The starting design was an 89-residue minibinder that lay with its fourth helix against a largely helical face of the target, aspartyl-tRNA amidotransferase subunit B from Emdodecavirus (the sequence may represent one domain). Every structure and outcome described here was computed, and none was measured.

Target sequence: MSTIYSKIKADFIGARKKRIQLNVSLLSTVIGEMDNEASRAKTGSKEVSDEVAIKVLKKFSSNLEEVINLSKNDIVRDGDPEIEKIIIDSYLPKQLTEDELRAAIKTSGFTSMKDIMAFLKANHAGLYDGKMASQIAKEFA

Starting design: SSVKATEKQKETFVNGVLNARKLGKRARKEIKRSLEKLVERPRLSMEALERAMERLEKKLHKKGLMSPADIWTIMKKIKAMFRKLMASA

Backbone model:
Amino acid sequence: MSTIYSKIKADFIGARKKRIQLNVSLLSTVIGEMDNEASRAKTGSKEVSDEVAIKVLKKFSSNLEEVINLSKNDIVRDGDPEIEKIIIDSYLPKQLTEDELRAAIKTSGFTSMKDIMAFLKANHAGLYDGKMASQIAKEFA
Amino acid sequence: SSVKATEKQKETFVNGVLNARKLGKRARKEIKRSLEKLVERPRLSMEALERAMERLEKKLHKKGLMSPADIWTIMKKIKAMFRKLMASA
Repeated sequence: MSTIYSKIKADFIGARKKRIQLNVSLLSTVIGEMDNEASRAKTGSKEVSDEVAIKVLKKFSSNLEEVINLSKNDIVRDGDPEIEKIIIDSYLPKQLTEDELRAAIKTSGFTSMKDIMAFLKANHAGLYDGKMASQIAKEFA
Repeated sequence: SSVKATEKQKETFVNGVLNARKLGKRARKEIKRSLEKLVERPRLSMEALERAMERLEKKLHKKGLMSPADIWTIMKKIKAMFRKLMASA
């Protein structure tokens, strides 16, 4: 079973061979951040877990959204962040929509914030926005 | 091409970048120094920006002052804000 990290590294090598400089620059930076985060976890492993990779990818996606919003009303703007965000988001596993998350919490039967968040972590780790999950969980608590 | 900006426009740009994200004290100092040096040039250009960004990016990486993701992000914000400065001058 390949990891998200290993797929990104393979795509980086492919982008270098094809001289797709936007992808090369983006993916090399992503790999560097994943390596940094894995080192911070004190594993010493060169393998980056999918949990770490998802955390990093979500950080990049959020940061790119900030850049996109900064320029969205400019007459002359760089379209690269929009392309980069599409690329980043393509590596993320399918995220639960607000409705899917609400349904999962409802089906769980849990009614405390603590139990709901533990349930989501146990069953859907990395597949939801933590802020949105907290807001929705308040509806059932 | 190149433009000449007012002191207020230069200050707005530098402060805008420094306030765009929470920055560690050392990172903030390095970014501020680099941007002030850039905007004190007789004329502002995208070419000068690109050279300044390249030097700043390398320094932030070398000194370990920001994560790769945060360096990537701040560089994009600097570029976008500098374009606004160029357009307004």

Near the beginning of helix 4, binder A69 rested on target E33, K59 and F60, with a backbone hydrogen bond to E33. Binder W72 lay against target L26, T29, F60 and E84, while binder T73 hydrogen-bonded to target N63. Further along, binder K76, K77 and M81 covered a nonpolar strip formed by target L64, V67 and L70. Salt bridges joined binder D70, K76, K77, R83 and K84 to target K59, E84, E66, D78 and D74, respectively. From the binder's loops, R21 reached target N63 and E66, and S67 reached target K59.

Each variant was made from the best design at the time, called the parent, and compared with it. All substitutions were in the binder.

The first variant, K77->R with K84->D, scored far below the parent. It could not be placed reliably on the target, so its contacts were unknown. In the parent, the two lysines had paired with target E66 and D74. Arginine preserved the charge at 77, but aspartate reversed it at 84, where repulsion from target D74 was a plausible cost.

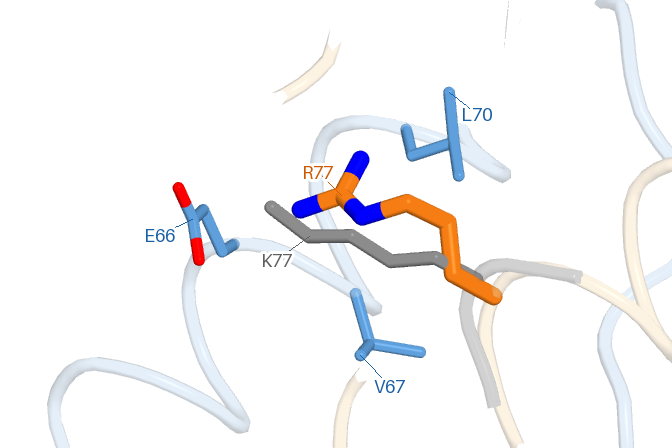
K77->R near target E66, V67 and L70, with the old side chain in gray, the new one in orange and target residues in blue. Each close-up shows one of several predicted models, with close polar atoms joined by dashes; only those that persist from model to model count as bonds in the text.

D70->E with K76->R also scored far below the parent and gave no dependable binding geometry. Binder D70 had paired with target K59, and binder K76 had lain across target L64 and V67 to reach E84. Both substitutions conserved charge, suggesting that length or shape mattered at one or both sites.

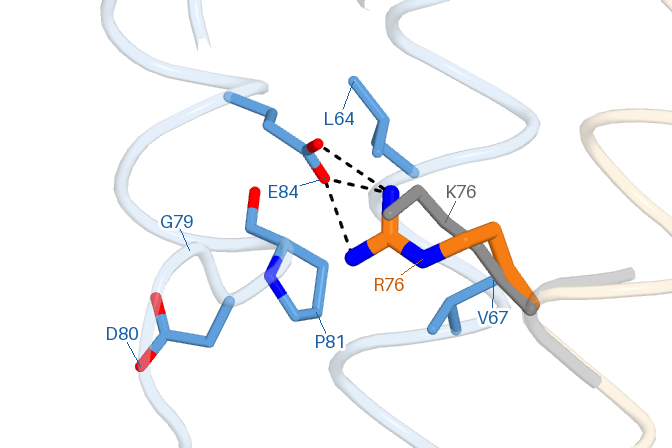
K76->R with target L64, V67, P81 and E84.

Combining P68->F with R83->A gave a variant that scored below the parent. The proline had only grazed the target, whereas phenylalanine lay against target G32, E33 and N36 and made a backbone hydrogen bond to E33. Alanine at 83 touched target V76 in place of the salt bridge to D78. The binder also shifted, and its K76 lost target L64, which may have outweighed the added contact.

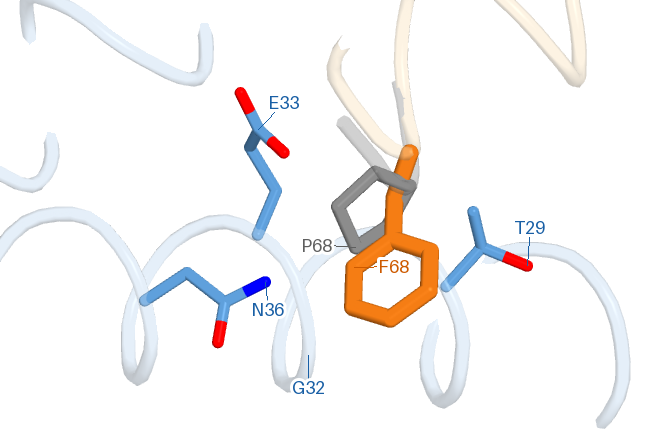
P68->F beside target T29, G32, E33 and N36.

T6->S with P68->I scored above the parent and was carried forward. Neither residue at loop position 6 made steady contact with the target. Isoleucine at 68 settled against target G32 and E33 and formed a backbone hydrogen bond to E33. Glycine leaves room on a helix surface for a neighboring side chain, and replacing proline frees a backbone NH. Position 68 was therefore the likelier source of the gain, although it was not tested alone.

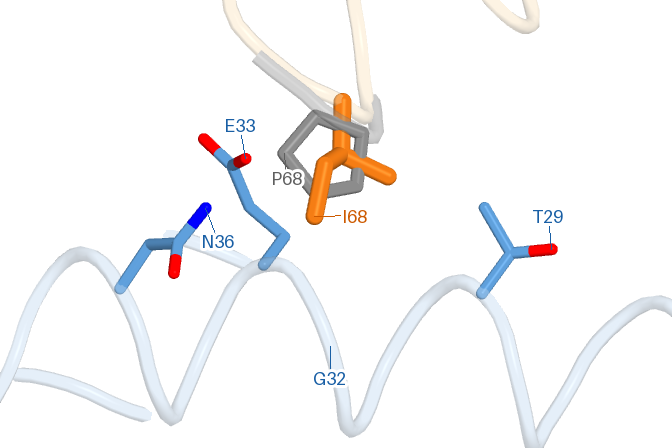
P68->I beside target T29, G32, E33 and N36.

With I68->N and W72->K, the design scored far below the parent and had no well-defined position on the target. The isoleucine had covered target G32 and E33, and the tryptophan had spanned target L26, T29, F60, L64 and E84. Replacing both with polar residues probably removed much of the hydrophobic contact, and burying a lysine among those leucine and phenylalanine side chains would be costly.

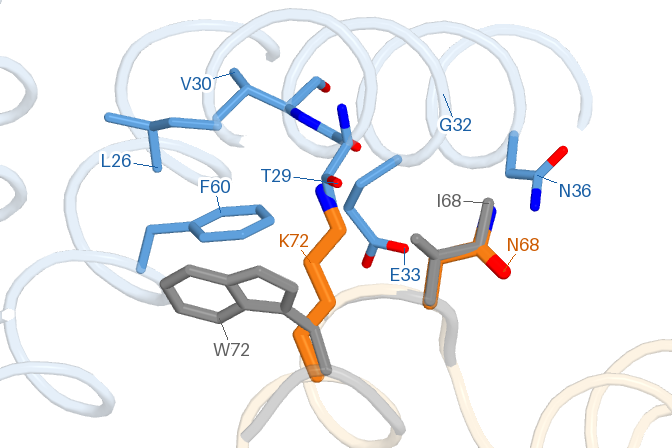
W72->K and I68->N, laid onto the parent's pose, with target L26, T29, G32, E33 and F60.

The pair D70->P and K77->N scored far below the parent. No trustworthy complex was predicted. Proline could not replace the salt bridge to target K59 and may have distorted helix 4. Asparagine, short and polar, was poorly suited to covering target L70 and had no charge to pair with E66, both of which the lysine had done.

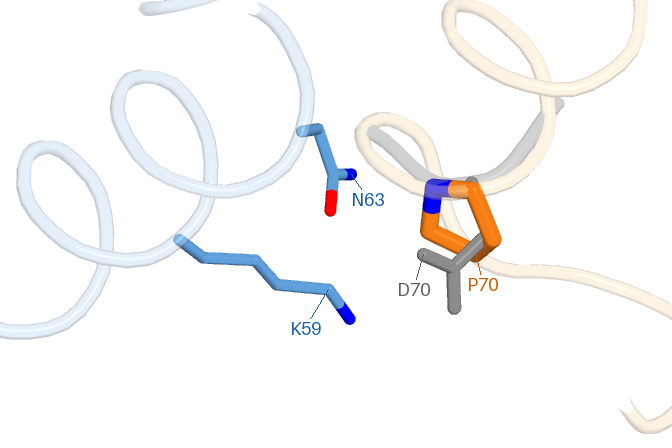
D70->P, laid onto the parent's pose, near target K59 and N63.

A variant carrying S67->D and R83->A scored below the parent. Aspartate turned the serine's hydrogen bond with target K59 into a salt bridge, but it also brought negative charge close to target E33 and E37. That repulsion may have exceeded the benefit. Binder R83 had only brushed target V76 and D78 in this parent, and alanine made no steady contact.

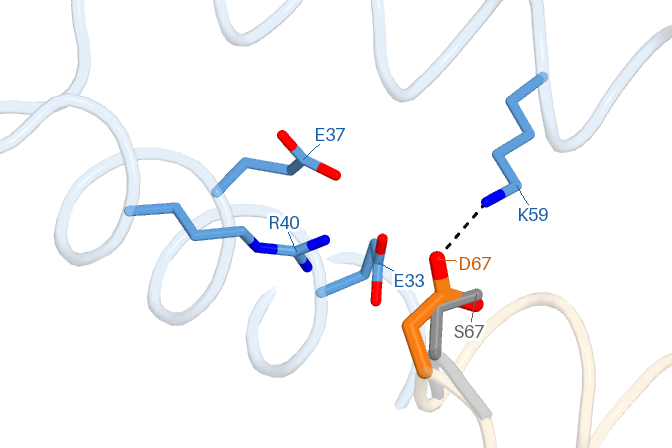
S67->D among target E33, E37, R40 and K59.

W72->F together with K77->I scored above the parent and replaced it. Phenylalanine kept the contacts with target L26, T29, F60 and L64 and gave up only the one with acidic E84. Isoleucine retained target L70 while losing the lysine's contact and salt bridge with E66. Compact nonpolar side chains appeared to suit these patches, although the gain could not be assigned to either substitution.

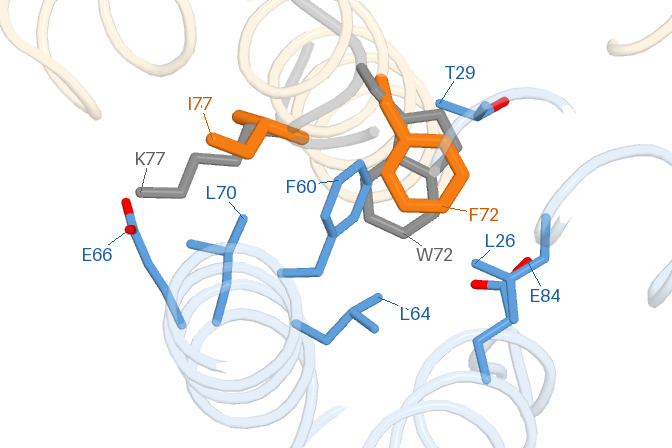
W72->F and K77->I against target L26, T29, F60, L64, E66 and L70.

I68->V with M81->T scored far below the new parent. Valine kept target T29 and the backbone hydrogen bond to E33 but no longer reached G32. Threonine lost the methionine's contact with target L70. Both side chains were shorter than those they replaced, and thinner nonpolar coverage at two separate sites may have contributed to the drop.

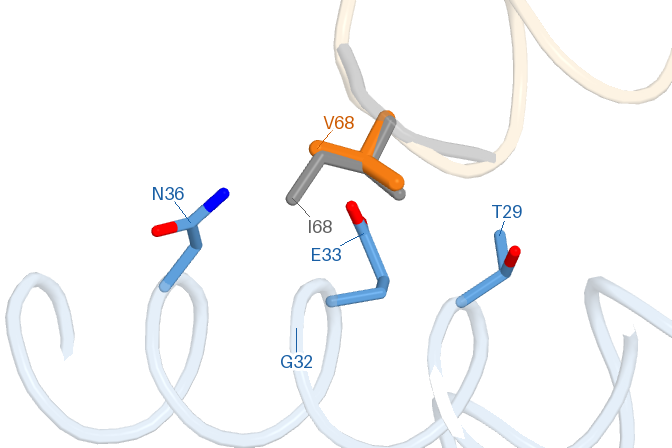
I68->V beside target T29, G32, E33 and N36.

When R21->D was combined with I68->T, the variant scored far below the parent. The arginine's hydrogen bond to target N63 and salt bridge to E66 gave way to an acid close to E66, a likely source of repulsion. Threonine kept the backbone bond to target E33 but lost the packing on T29 and G32. Binder A69 also lost its backbone bond to target E33, and a new hydrogen bond from binder D70 to target N63 evidently did not compensate.

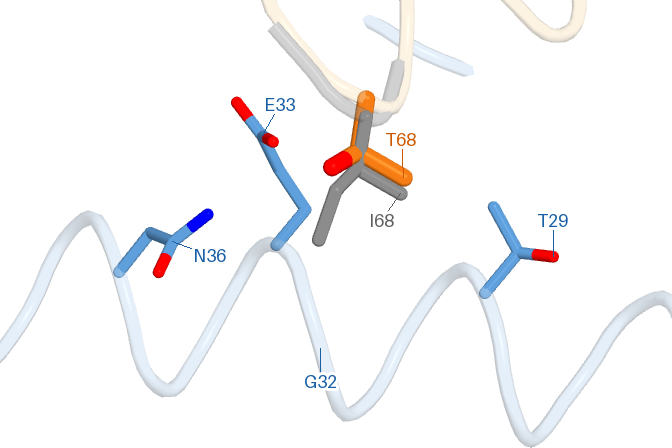
I68->T beside target T29, G32, E33 and N36.

D70->E with F72->M scored far below the parent. Its placement on the target was too uncertain to interpret. Methionine was nonpolar but lacked the flat, rigid ring that had met target L26, T29, F60 and L64. Glutamate at 70, the position facing target K59, had now appeared in two variants without a reliable pose, so the loss could not be attributed to position 72 alone.

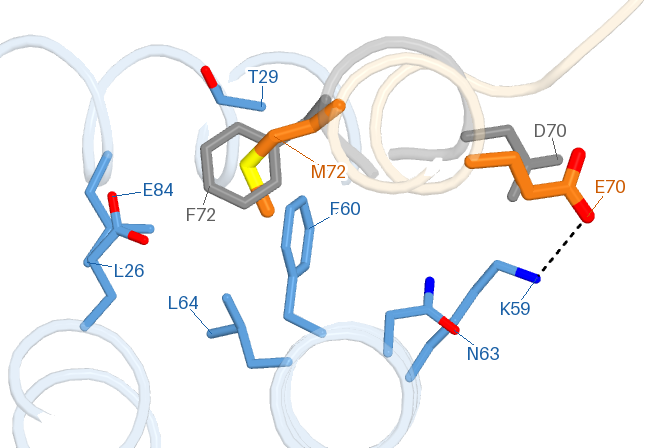
F72->M and D70->E with target L26, T29, K59, F60, N63 and L64.

A80->H with M81->V scored about level with the parent, which was retained. Alanine had scarcely reached target L70 and S71, whereas histidine lay against target S71, D74 and R77 and hydrogen-bonded to D74. Valine lost the contact with target L70, and binder D70 gained a hydrogen bond to target N63. These gains and losses may have offset each other.

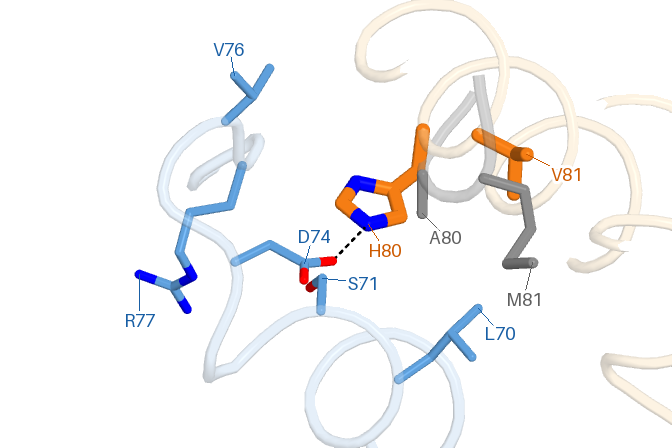
A80->H and M81->V near target L70, S71, D74 and R77.

The substitutions R21->K and K84->N together scored below the parent. Lysine at 21 kept the positive charge but made only glancing contact with target N63 and E66. Asparagine at 84 still touched target D74, without the lysine's salt bridge or its hydrogen bond to the backbone of target L70. Binder A87 gained contact with target I75, apparently too little to replace these polar interactions.

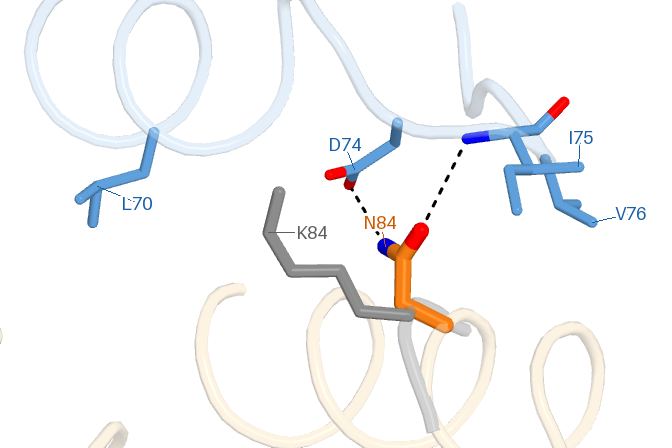
K84->N near target L70, D74, I75 and V76.

I68->H with T73->N scored below the parent. Histidine kept target G32 and the backbone bond to E33, added packing on E33 and a hydrogen bond to N36, and left T29. Asparagine stayed against target N63 but hydrogen-bonded to its backbone. Binder F72 meanwhile lost target L64, suggesting that the new polar contacts came at the expense of nonpolar fit.

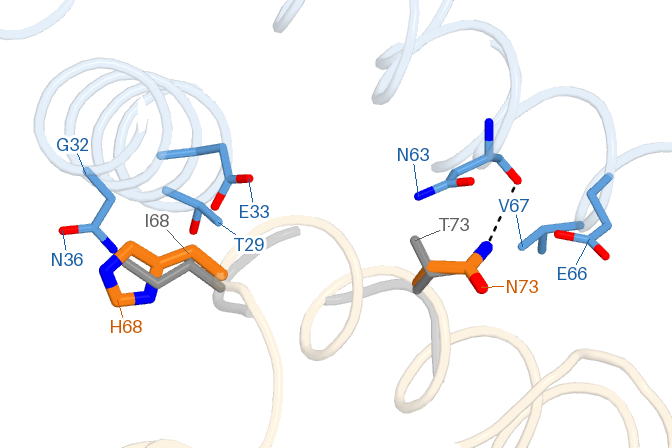
I68->H and T73->N with target T29, G32, E33, N36 and N63.

Pairing M81->L with R83->K produced a design that scored below the parent. Lysine at 83 touched target D78 as arginine had. Leucine, though hydrophobic, did not maintain the methionine's contact with target L70, and binder K76 lost target L64. The longer, more flexible methionine may have been better able to reach the nonpolar strip.

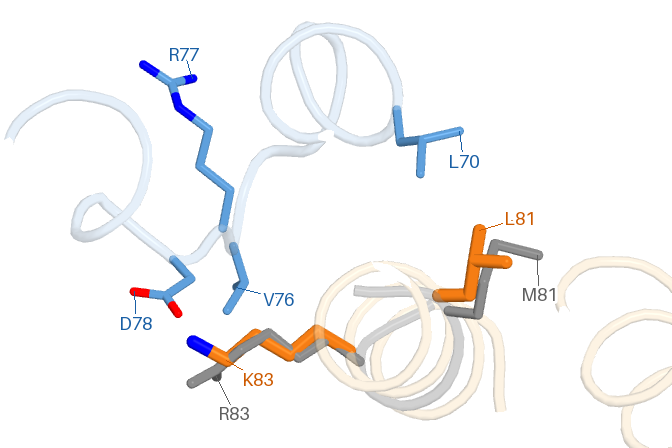
R83->K and M81->L near target L70, V76, R77 and D78.

I68->M with K76->A scored far below the parent. Methionine preserved the isoleucine's contacts and added packing on target E33. Alanine at 76 kept only target V67, losing both L64 and the salt bridge to E84. This made position 76 the likelier cause, since lysine there had supplied a hydrocarbon stem for the nonpolar strip and a charged tip for the acid beside it.

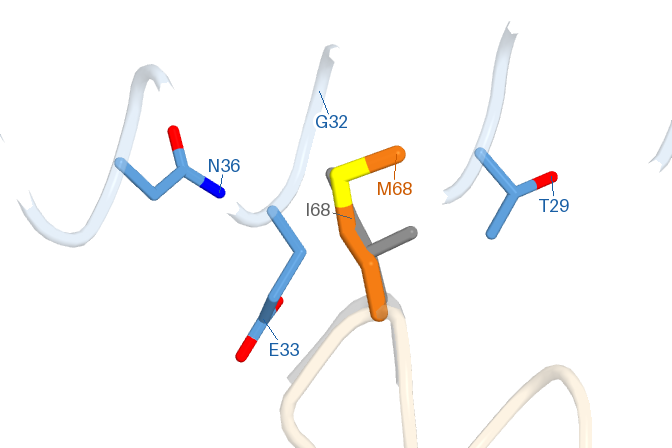
I68->M beside target T29, G32, E33 and N36.

The variant with A69->Y and A80->V scored below the parent. Tyrosine lay against target E33, K59 and F60, as alanine had, but the backbone hydrogen bond to E33 disappeared, as did the salt bridge from binder D70 to target K59. Valine at 80 made fuller contact with target L70 and S71. The large ring may have been difficult to accommodate without displacing the start of helix 4.

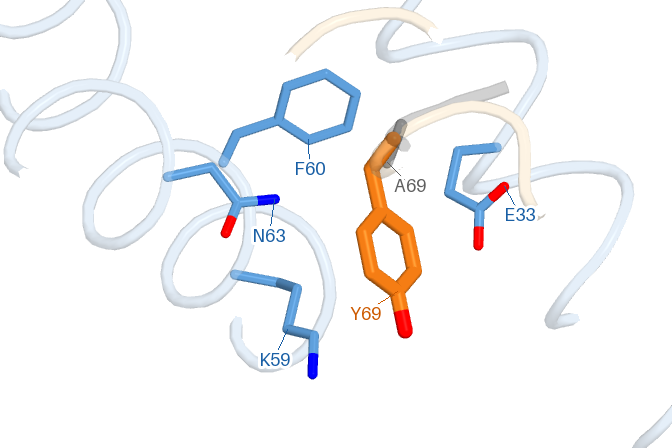
A69->Y among target E33, K59, F60 and N63.

D70->Y with A80->Q scored far below the parent. The prediction did not settle on a credible pose. Tyrosine replaced the acid that had paired with target K59 with a bulky neutral ring, and glutamine put a longer polar side chain where alanine had skimmed target L70 and S71. Either could have disturbed the fit.

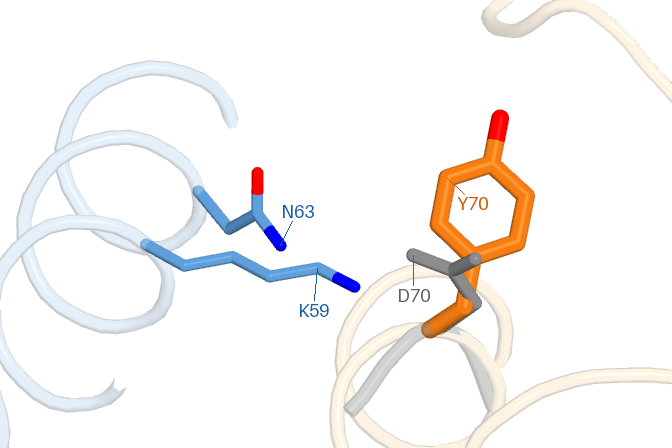
D70->Y, laid onto the parent's pose, near target K59 and N63.

A69->L with A80->V scored above the parent and was kept. Leucine preserved the backbone hydrogen bond to target E33 and the packing on E33, K59 and F60, and extended to N63. Valine again lay against target L70 and S71. Binder R21 lost its hydrogen bond to target N63, and binder D70 lost its salt bridge to target K59, showing that neither was essential here. This variant differed from the tyrosine variant only at position 69, so leucine was favored over tyrosine there, although valine's share of the gain over the parent remained unknown.

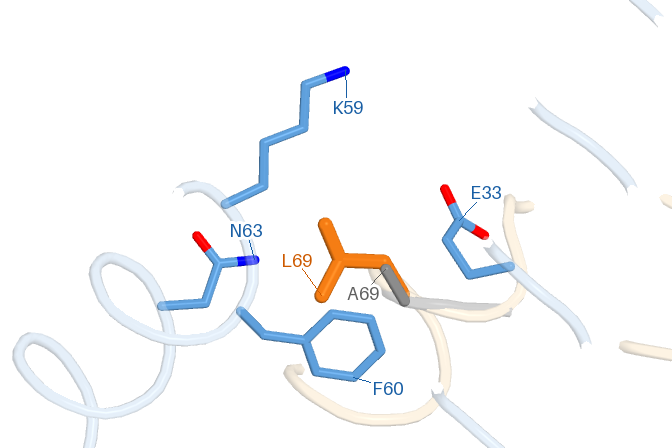
A69->L among target E33, K59, F60 and N63.

That variant was the best overall. It carried T6->S, P68->I, A69->L, W72->F, K77->I and A80->V, scored far above the starting design and had a confidently predicted interface, which included a salt bridge from binder K79 to target D78.

Final design: SSVKASEKQKETFVNGVLNARKLGKRARKEIKRSLEKLVERPRLSMEALERAMERLEKKLHKKGLMSILDIFTIMKIIKVMFRKLMASA

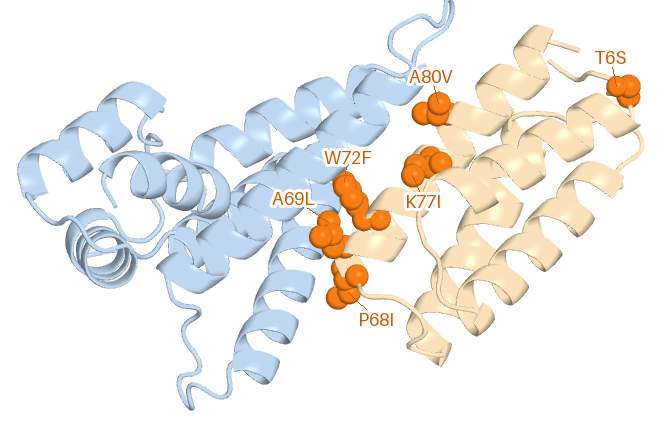
The whole final complex, with the target in pale blue, the binder in pale orange and side chains that differ from the start as orange spheres.

For this target, the predictions favored a helix with closely fitted nonpolar side chains, bordered by positive charges. At one end, they favored binder I68 over target T29 and G32, binder L69 against target K59, F60 and N63, and backbone hydrogen bonds from both positions to target E33. The center was carried by an aromatic ring, binder F72, on target L26, T29, F60 and L64, with binder T73 hydrogen-bonded to target N63. Binder K76 covered target L64 and V67 while pairing with E84, and binder I77, V80 and M81 clustered on target L70. At the edges, binder R21 and K84 complemented target E66 and D74.

The predictions disfavored variants with acids at binder positions 21, 67 or 84, near the target's own acids, as well as those with small or polar residues at 68, tyrosine at 69, a nonaromatic residue at 72, or a replacement for K76. Every variant that altered binder D70 lost its pose, even though that residue's salt bridge proved dispensable. Because substitutions were made in pairs, most of these preferences for predicted binding remained inferences about the individual positions.